Designing a nanobody against the ribonuclease VapC

An isoleucine sits on a helix of the bacterial ribonuclease VapC, a greasy side chain among lysines and acidic residues. It lies in the site addressed here by a nanobody, a single antibody domain with three binding loops, CDR1 to CDR3.

The target sequence is: MTYLYLLDTNIISELIKNPRGVIFSKIQNVGEDTVCTSIIVACESRFGAEKKNSQKLTEKVEIILDSIEILPLTHPVEQYYAEIRTDLEQQGTPIGGNDLLIAAHCLSLGLTLVTNNVREFSRVPNLKVENWLNPN

The starting nanobody is: QVQLVESGGGLVQAGGSLRLSCGASGTVDYIFYTGWYRQASGKQRELVASIFLKSHAYYADSVKGRFTISRDNAKNTVYLQMNSLKPEDTAVYYCKAAYFGGDDYEVYWGQGTQVTVSS

Co-folded model of the target and the binder:
Amino acid sequence: MTYLYLLDTNIISELIKNPRGVIFSKIQNVGEDTVCTSIIVACESRFGAEKKNSQKLTEKVEIILDSIEILPLTHPVEQYYAEIRTDLEQQGTPIGGNDLLIAAHCLSLGLTLVTNNVREFSRVPNLKVENWLNPN
Amino acid sequence: QVQLVESGGGLVQAGGSLRLSCGASGTVDYIFYTGWYRQASGKQRELVASIFLKSHAYYADSVKGRFTISRDNAKNTVYLQMNSLKPEDTAVYYCKAAYFGGDDYEVYWGQGTQVTVSS
Repeated sequence: MTYLYLLDTNIISELIKNPRGVIFSKIQNVGEDTVCTSIIVACESRFGAEKKNSQKLTEKVEIILDSIEILPLTHPVEQYYAEIRTDLEQQGTPIGGNDLLIAAHCLSLGLTLVTNNVREFSRVPNLKVENWLNPN
Repeated sequence: QVQLVESGGGLVQAGGSLRLSCGASGTVDYIFYTGWYRQASGKQRELVASIFLKSHAYYADSVKGRFTISRDNAKNTVYLQMNSLKPEDTAVYYCKAAYFGGDDYEVYWGQGTQVTVSS
């Protein structure tokens, strides 16, 4: 299997909120075997459901996370993390800690990050970023 | 509305095989996810294998290489082929399906089928 796209938390959230929306349609178009997410994204999604204390939301999160492949953080993610964080701090434009891990995860695997947060992630050198909610 | 019926469970000796079936009936728009879960006595229910959309399959590490999930769209049925069974595979096996019901996800569970693997 060859993954191409790693889905960020805000994309998972959109898939949950709008099950017949543009994200679901795009997954069908690019092929379900090309799409994955990060263990960091899974952590954030489960935390979001836990925080709201909603059984219905938890069940939806479980269906989505059981549907797509959740990739672990493995060596050499730490090398990409250190390079990205150093570059961004030197530029005075840090991003959130989990976003750093997600970006490093994508770079270490050569994947395109799918996110609605294009402004933040576009600061990461060499990271391919797509926004499936606003394609322009 | 959607009825999920598991079948194919039973007693088998270690090293043997079983094939579980999960049939969906009733009025459904589109089943996009079917998963097999198991619950051993005194344990939490765990995902064993799933199929998403046409072909994307997931397997738990404990069953990779031994279990195979497949779909027969003509029969609206999902199968779990279980080979090289171990006593640790003893559990009640449930299927779970997710489909669209109007504007939202709908999730249904089957009633479960017992698998017992004797040493």

Numbering runs sequentially along each chain, without an antibody scheme, and that isoleucine is the target's I63. All structures and outcomes here are computed, and none has been confirmed by experiment. Each step mutates the best nanobody so far, the parent sequence, which stays the same unless a mutation is said to carry forward.

The binder's V107, in CDR3, rests against the target's E59 and I63. If the V107I variant were made, would it lose grip on the target? No, its predicted grip tightens, and the mutation carries forward. Isoleucine keeps those contacts and also reaches the target's K60, so its extra carbon probably fills a little space along the helix.

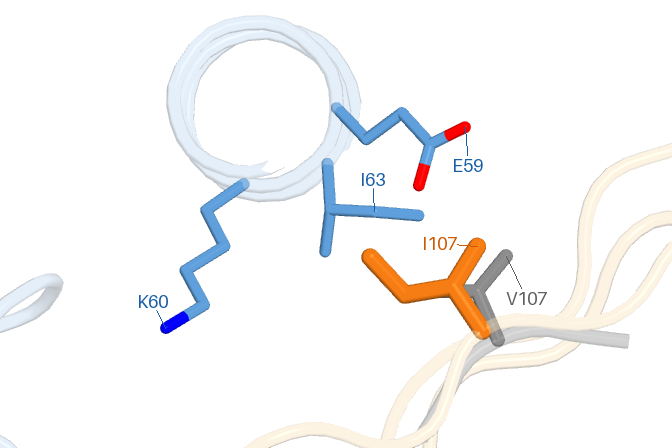
V107I beside the target's E59, K60 and I63, with the old side chain gray, the new one orange and target residues blue. These views use one predicted model apiece and draw its polar contacts as dashes; the text goes by what most predictions agree on, which may be fewer bonds.

In CDR2, the binder's K54 hydrogen-bonds through its backbone to the target's E32. Could K54E, a charge reversal, cost the binder some of its grip? No, the modelled grip tightens, and E54 joins the parent sequence. The backbone bond remains and nothing new appears, so the contacts leave this gain unexplained.

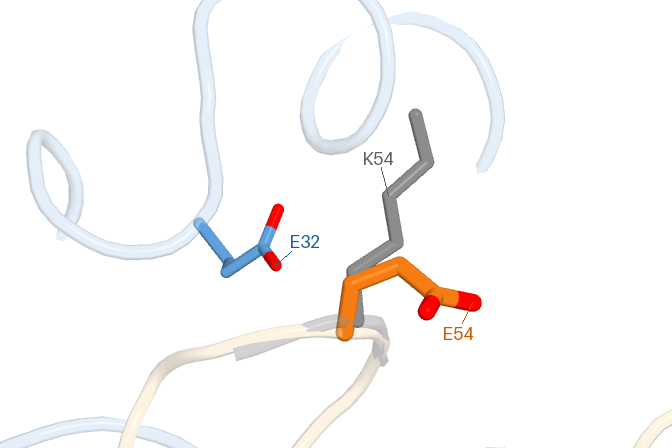
K54E beside the target's E32.

The binder's Y30, in CDR1, has no lasting contact with the target. Is Y30G tolerated without loss of affinity? No, predicted affinity falls sharply. Glycine makes no contact either, but other contacts rearrange, including loss of the binder's A98 from the target's I63. Glycine may leave the loop too flexible to position its neighbours.

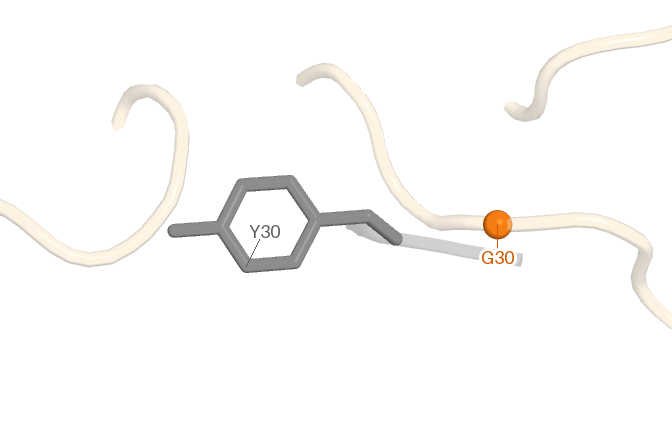
Y30G, with no target residue near enough to be drawn.

Among the binder's phenylalanines, F32 touches the target's F24 and I63, F52 touches I27, E32 and S67, and F100 touches P19, R20 and F24. Does F32T/F52N/F100Y strengthen the hold? No, computed binding is far weaker. The complex has no reliable arrangement from which to read contacts. Trading hydrophobic rings for more polar side chains plausibly undermines the interface, though no single mutation can be blamed.

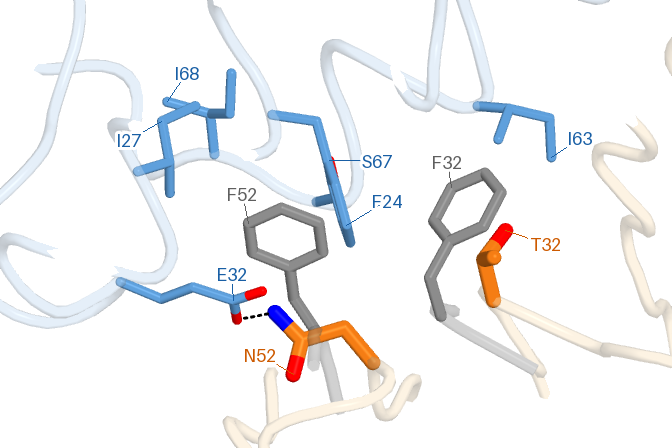
F52N and F32T with the target's F24, I27, E32, I63, S67 and I68.

The binder's Y105, in CDR3, hydrogen-bonds to the backbone of the target's L15 and lies against I16, P19, K60 and I64. Would a Y105F variant lose grip? No, its predicted grip is about the same. Phenylalanine gives up the hydrogen bond but sits against the target's P19, K60, I63 and I64, suggesting that the ring matters more than the hydroxyl.

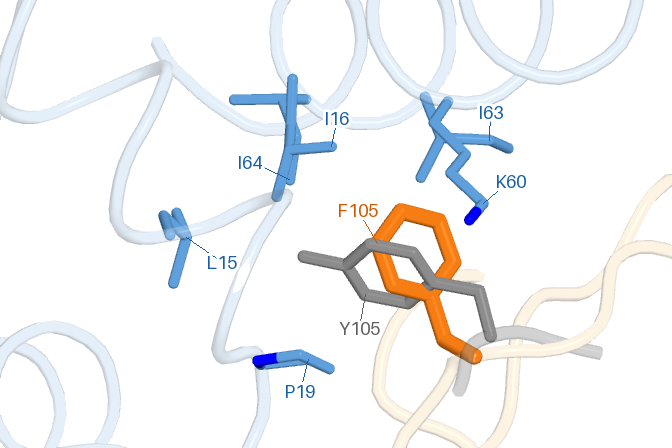
Y105F among the target's L15, I16, P19, K60, I63 and I64.

The binder's S55, in CDR2, hydrogen-bonds to the target's E32 through both backbone and side chain. Could S55K loosen the grip? No, the modelled grip stays much as before. Lysine retains the backbone bond and lies along the target's E32 and D33 without forming a salt bridge, which may be why its charge brings no advantage.

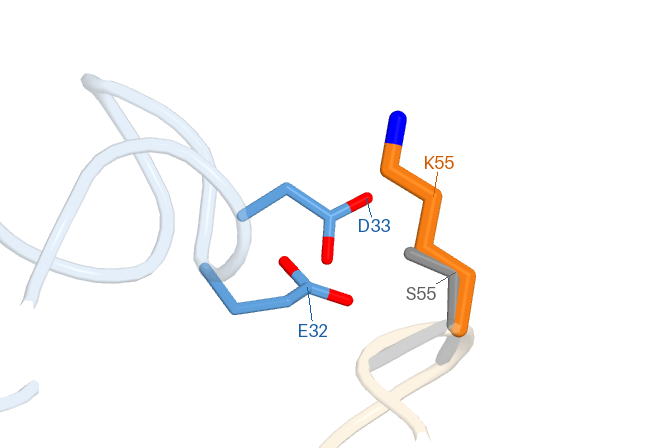
S55K beside the target's E32 and D33.

Consider the binder's F32, on the target's F24 and I63, together with A57, which grazes M1, and Y105, bonded to the L15 backbone. Is F32L/A57I/Y105F tolerated without loss of affinity? No, predicted affinity drops. L32 keeps the target's F24 but loses I63, I57 finds no stable partner, and F105 covers P19, K60 and I63. Since Y105F alone is neutral, the cost probably involves the other mutations or their combination.

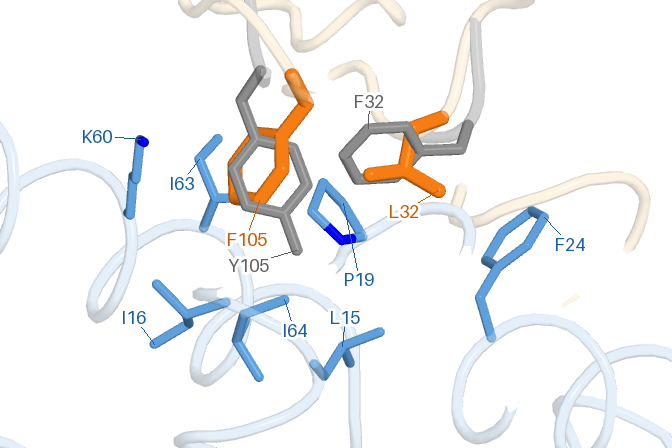
Y105F and F32L with the target's L15, I16, P19, F24, K60, I63 and I64.

The binder's Y33 lies on the target's I63, D66 and S67, H56 touches M1 and E32 and bonds to D33, and Y105 sits between P19 and K60. Does Y33V/H56Y/Y105I strengthen binding? No, it is predicted to be much weaker. Y56 gains hydrogen bonds to the target's Y3 and E69, but V33 loses D66 and I105 touches only P19. New bonds at the edge apparently cannot offset the loss of the rings at 33 and 105, although the effects are not separated.

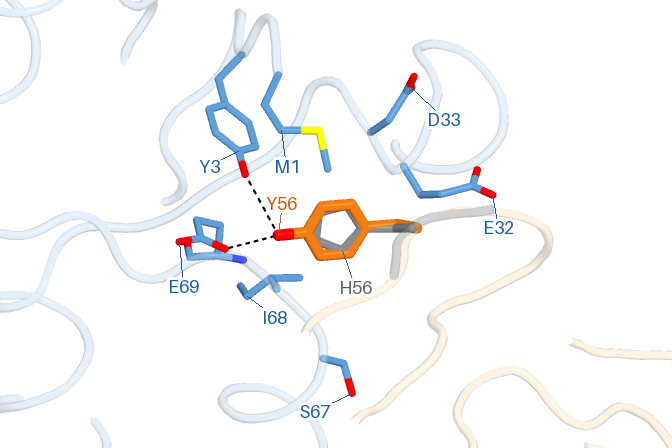
H56Y with the target's M1, Y3, E32, D33, S67, I68 and E69.

The binder's L53, in CDR2, meets the target's F24, Q28 and E32, while Y105 still bonds to the L15 backbone. Would L53Y/Y105W lose grip? Yes, its computed grip loosens greatly. The nanobody shifts, with Y53 bonding to the target's P19 and R20, and W105 to I16 and K56. The binder's D29 loses its salt bridge to R20, and its F32 leaves F24 and I63. The larger side chains may fit only by displacing existing contacts.

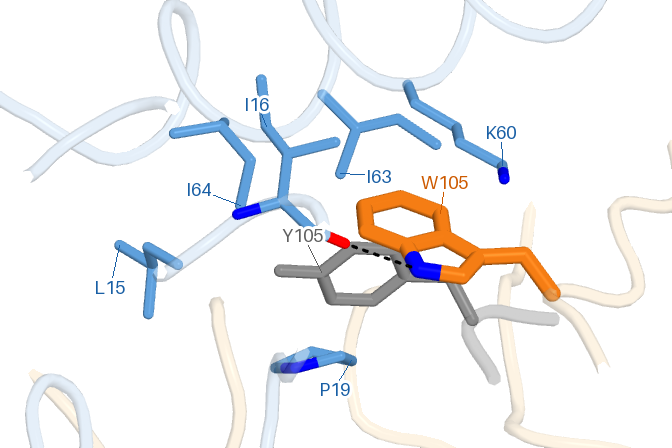
Y105W among the target's L15, I16, P19, K60, I63 and I64.

The binder's Y58, in CDR2, has no consistent partner, and its F32 touches the target's F24 and I63. Could F32L/Y58L cost some grip? No, the predicted grip tightens, and both mutations carry forward. In a shifted pose, L32 meets the target's P19 and L58 settles on S67, I68 and E69, although the salt bridge to R20 is lost. The new contact at 58 is a plausible source of the gain, but neither mutation is tested alone.

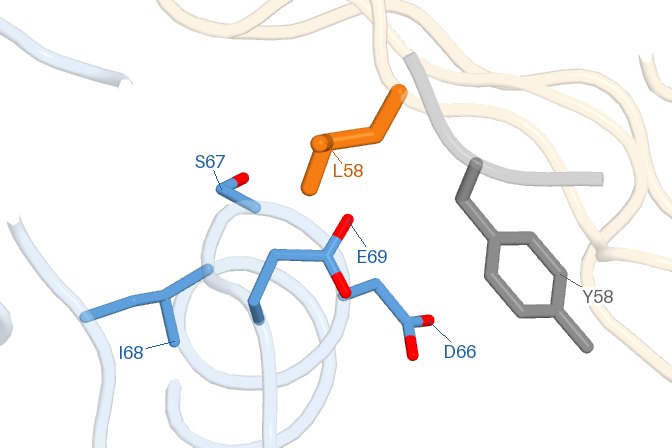
Y58L beside the target's D66, S67, I68 and E69.

Now the binder's F52 touches the target's P19, F24, I64 and S67, L53 touches R20 and F24, and D104 forms salt bridges with K56 and K60. Is F52Y/L53W/D104Q tolerated? No, modelled affinity falls steeply. W53 spreads toward the target's I27, V35 and I68, but Y52 keeps only I64 and S67, and neutral Q104 loses the lysines. Lost charge pairing and extra bulk could both contribute.

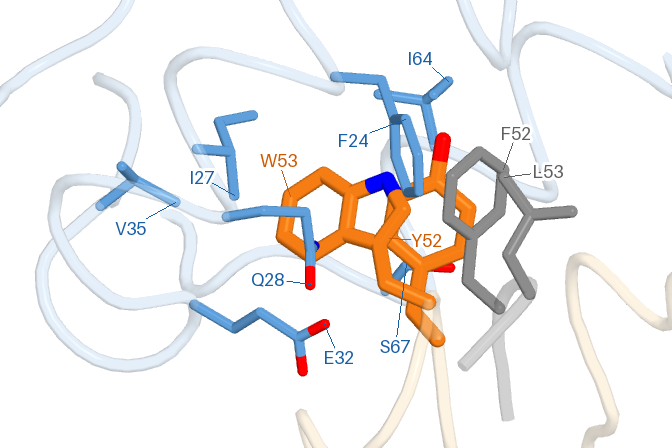
L53W and F52Y with the target's F24, I27, Q28, E32, V35, I64 and S67.

The binder's L58 lies along the target's S67, I68 and E69. Does L58I strengthen the hold? No, predicted binding stays roughly where it was. Isoleucine touches only the target's S67, while the binder's S55 gains a hydrogen bond to Q28. A similarly sized aliphatic side chain seems to serve about equally well.

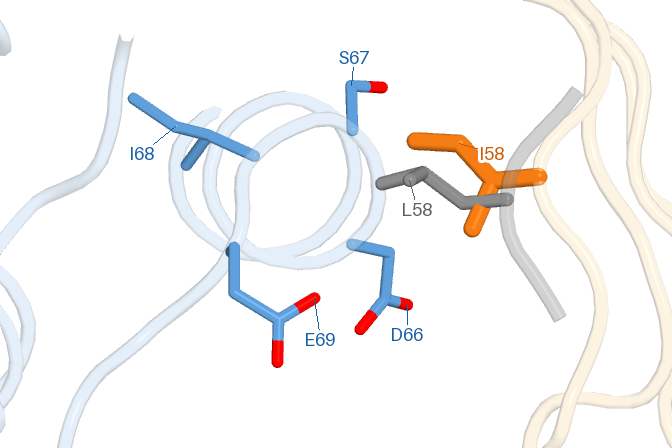
L58I beside the target's D66, S67, I68 and E69.

The binder's Y33 now rests on the target's I63, S50 bonds to the D66 backbone, and D104 pairs with K56 and K60. Would Y33L/S50T/D104E lose grip? Yes, the computed grip is far looser. L33 touches the target's I63 and I64 and T50 keeps its bond, but the pose moves and E104 has no lasting partner. Keeping the charge does not preserve the salt bridges here, perhaps because of glutamate's length or the accompanying mutations.

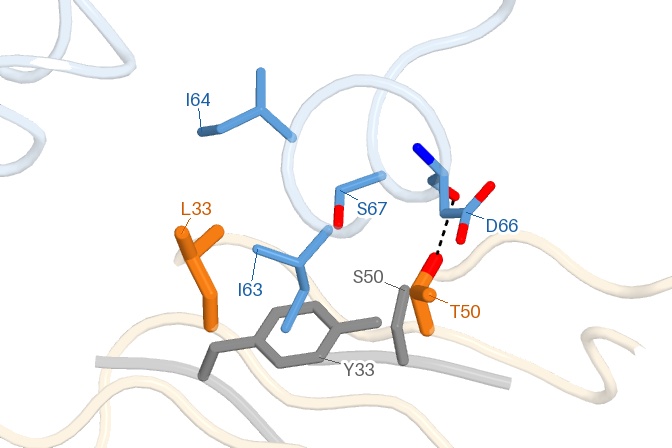
Y33L and S50T with the target's I63, I64, D66 and S67.

The binder's I31, in CDR1, makes no regular contact, Y33 touches the target's I63, and Y105 now bonds to the I16 backbone beside P19 and K60. Could I31T/Y33F/Y105F cost some grip? No, the predicted grip tightens, and all three enter the parent sequence. T31 remains without a partner, F33 covers the target's I63, D66 and S67, and F105 covers P19, K60 and I63. The pose shifts, restoring the salt bridge from the binder's D29 to R20 and bringing its Y30 onto F24. Hydrophobic rings converging on I63 may help, but the credit belongs to the set.

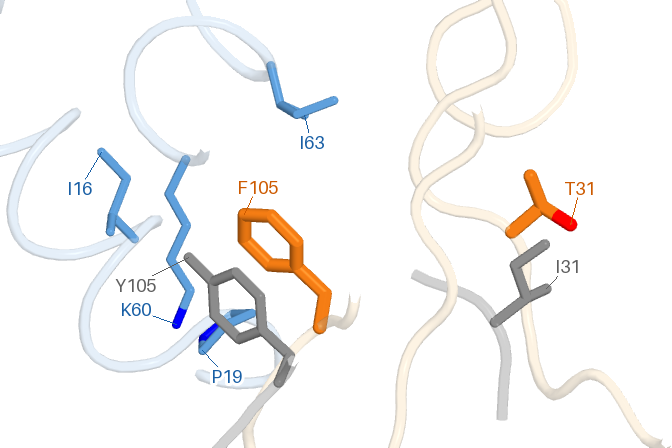
Y105F and I31T with the target's I16, P19, K60 and I63.

In this parent sequence, L58 still meets the target's S67, I68 and E69. Is L58I tolerated here? Yes, with predicted affinity essentially unchanged. Isoleucine keeps the target's S67 and I68, again suggesting that either branching pattern fits.

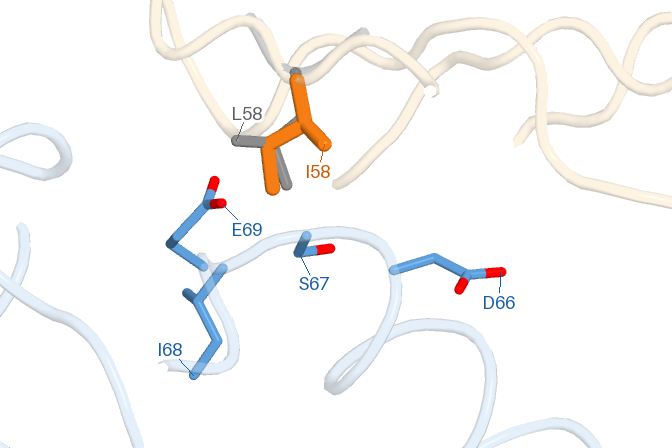
L58I with the target's D66, S67, I68 and E69.

Does L58F, replacing the leucine on that same stretch of the target, strengthen the hold? No, modelled binding weakens. Phenylalanine only brushes the target's E69, and the binder's framework residue Y37 stops packing against D66. Since the original tyrosine also failed to settle here, the spot probably suits aliphatic side chains better than rings.

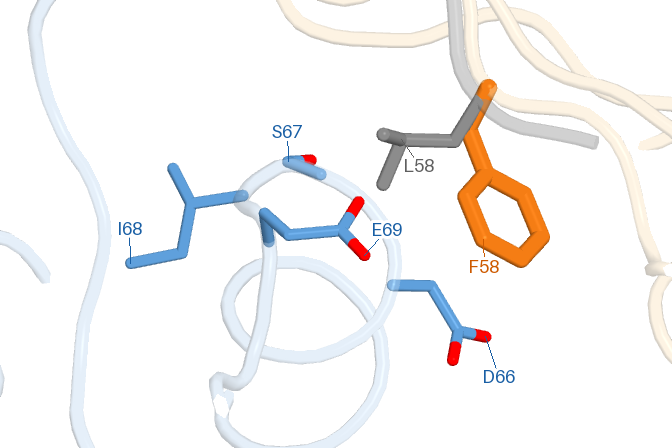
L58F beside the target's D66, S67, I68 and E69.

In CDR3, K96 touches the target's I63, F100 touches P19, R20 and F24, and F105 touches P19, K60 and I63. Would K96N/F100Y/F105W lose grip? Yes, its predicted grip loosens. N96 hardly reaches the target's I63, Y100 loses F24, and W105 gains backbone hydrogen bonds but leaves I63, as does the binder's A98. Uncovering these hydrophobic residues is a likely cause, though it cannot be pinned on one mutation.

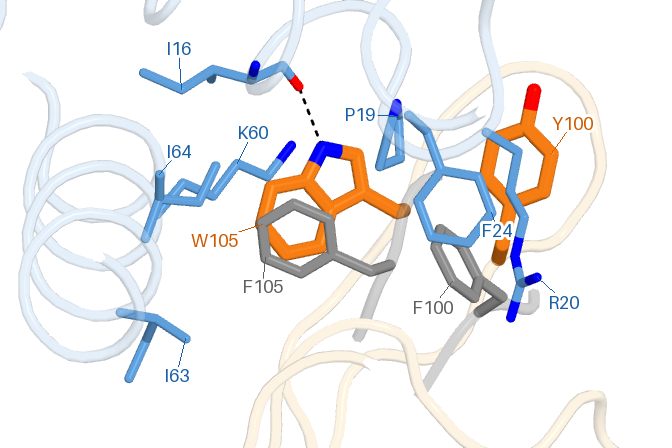
F105W and F100Y with the target's I16, P19, R20, F24, K60, I63 and I64.

The best design overall carries I31T/F32L/Y33F/K54E/Y58L/Y105F/V107I. Its interface is confidently modelled, and it is predicted to bind far better than the starting nanobody.

Its sequence is: QVQLVESGGGLVQAGGSLRLSCGASGTVDYTLFTGWYRQASGKQRELVASIFLESHALYADSVKGRFTISRDNAKNTVYLQMNSLKPEDTAVYYCKAAYFGGDDFEIYWGQGTQVTVSS

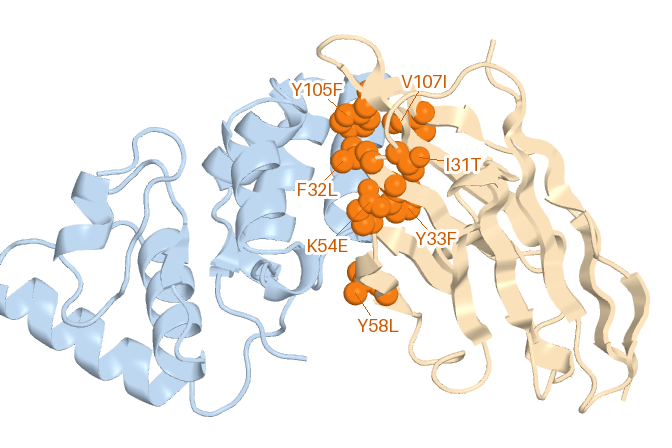
The whole final complex, with the target pale blue, the binder pale orange and side chains that differ from the start as orange spheres.

What, then, does this target want? The predictions favor hydrophobic cover over its I63, supplied by the binder's F33, A98, F105, I107 and the carbon chain of K96. They also favor covering the target's P19, F24 and I27, using rings at binder positions 30, 52 and 100 and leucine at 53, and placing leucine or isoleucine at 58 against the target's S67.

Around this core, the favored design pairs aspartates at 29 and 104 with the target's R20 and K60. The binder's Y37 and S50 hydrogen-bond to the target's D66, its backbone at 54 and 55 to E32, and its H56 to D33.

The predictions argue against glycine at binder position 30 and phenylalanine at 58. Less certainly, because these mutations come in groups, they discourage removing the rings at 33, 52 or 105, putting tyrosine at 100, enlarging 53, putting tryptophan at 105 and replacing D104. New hydrogen bonds appear to be a poor trade when they come at the expense of the hydrophobic core.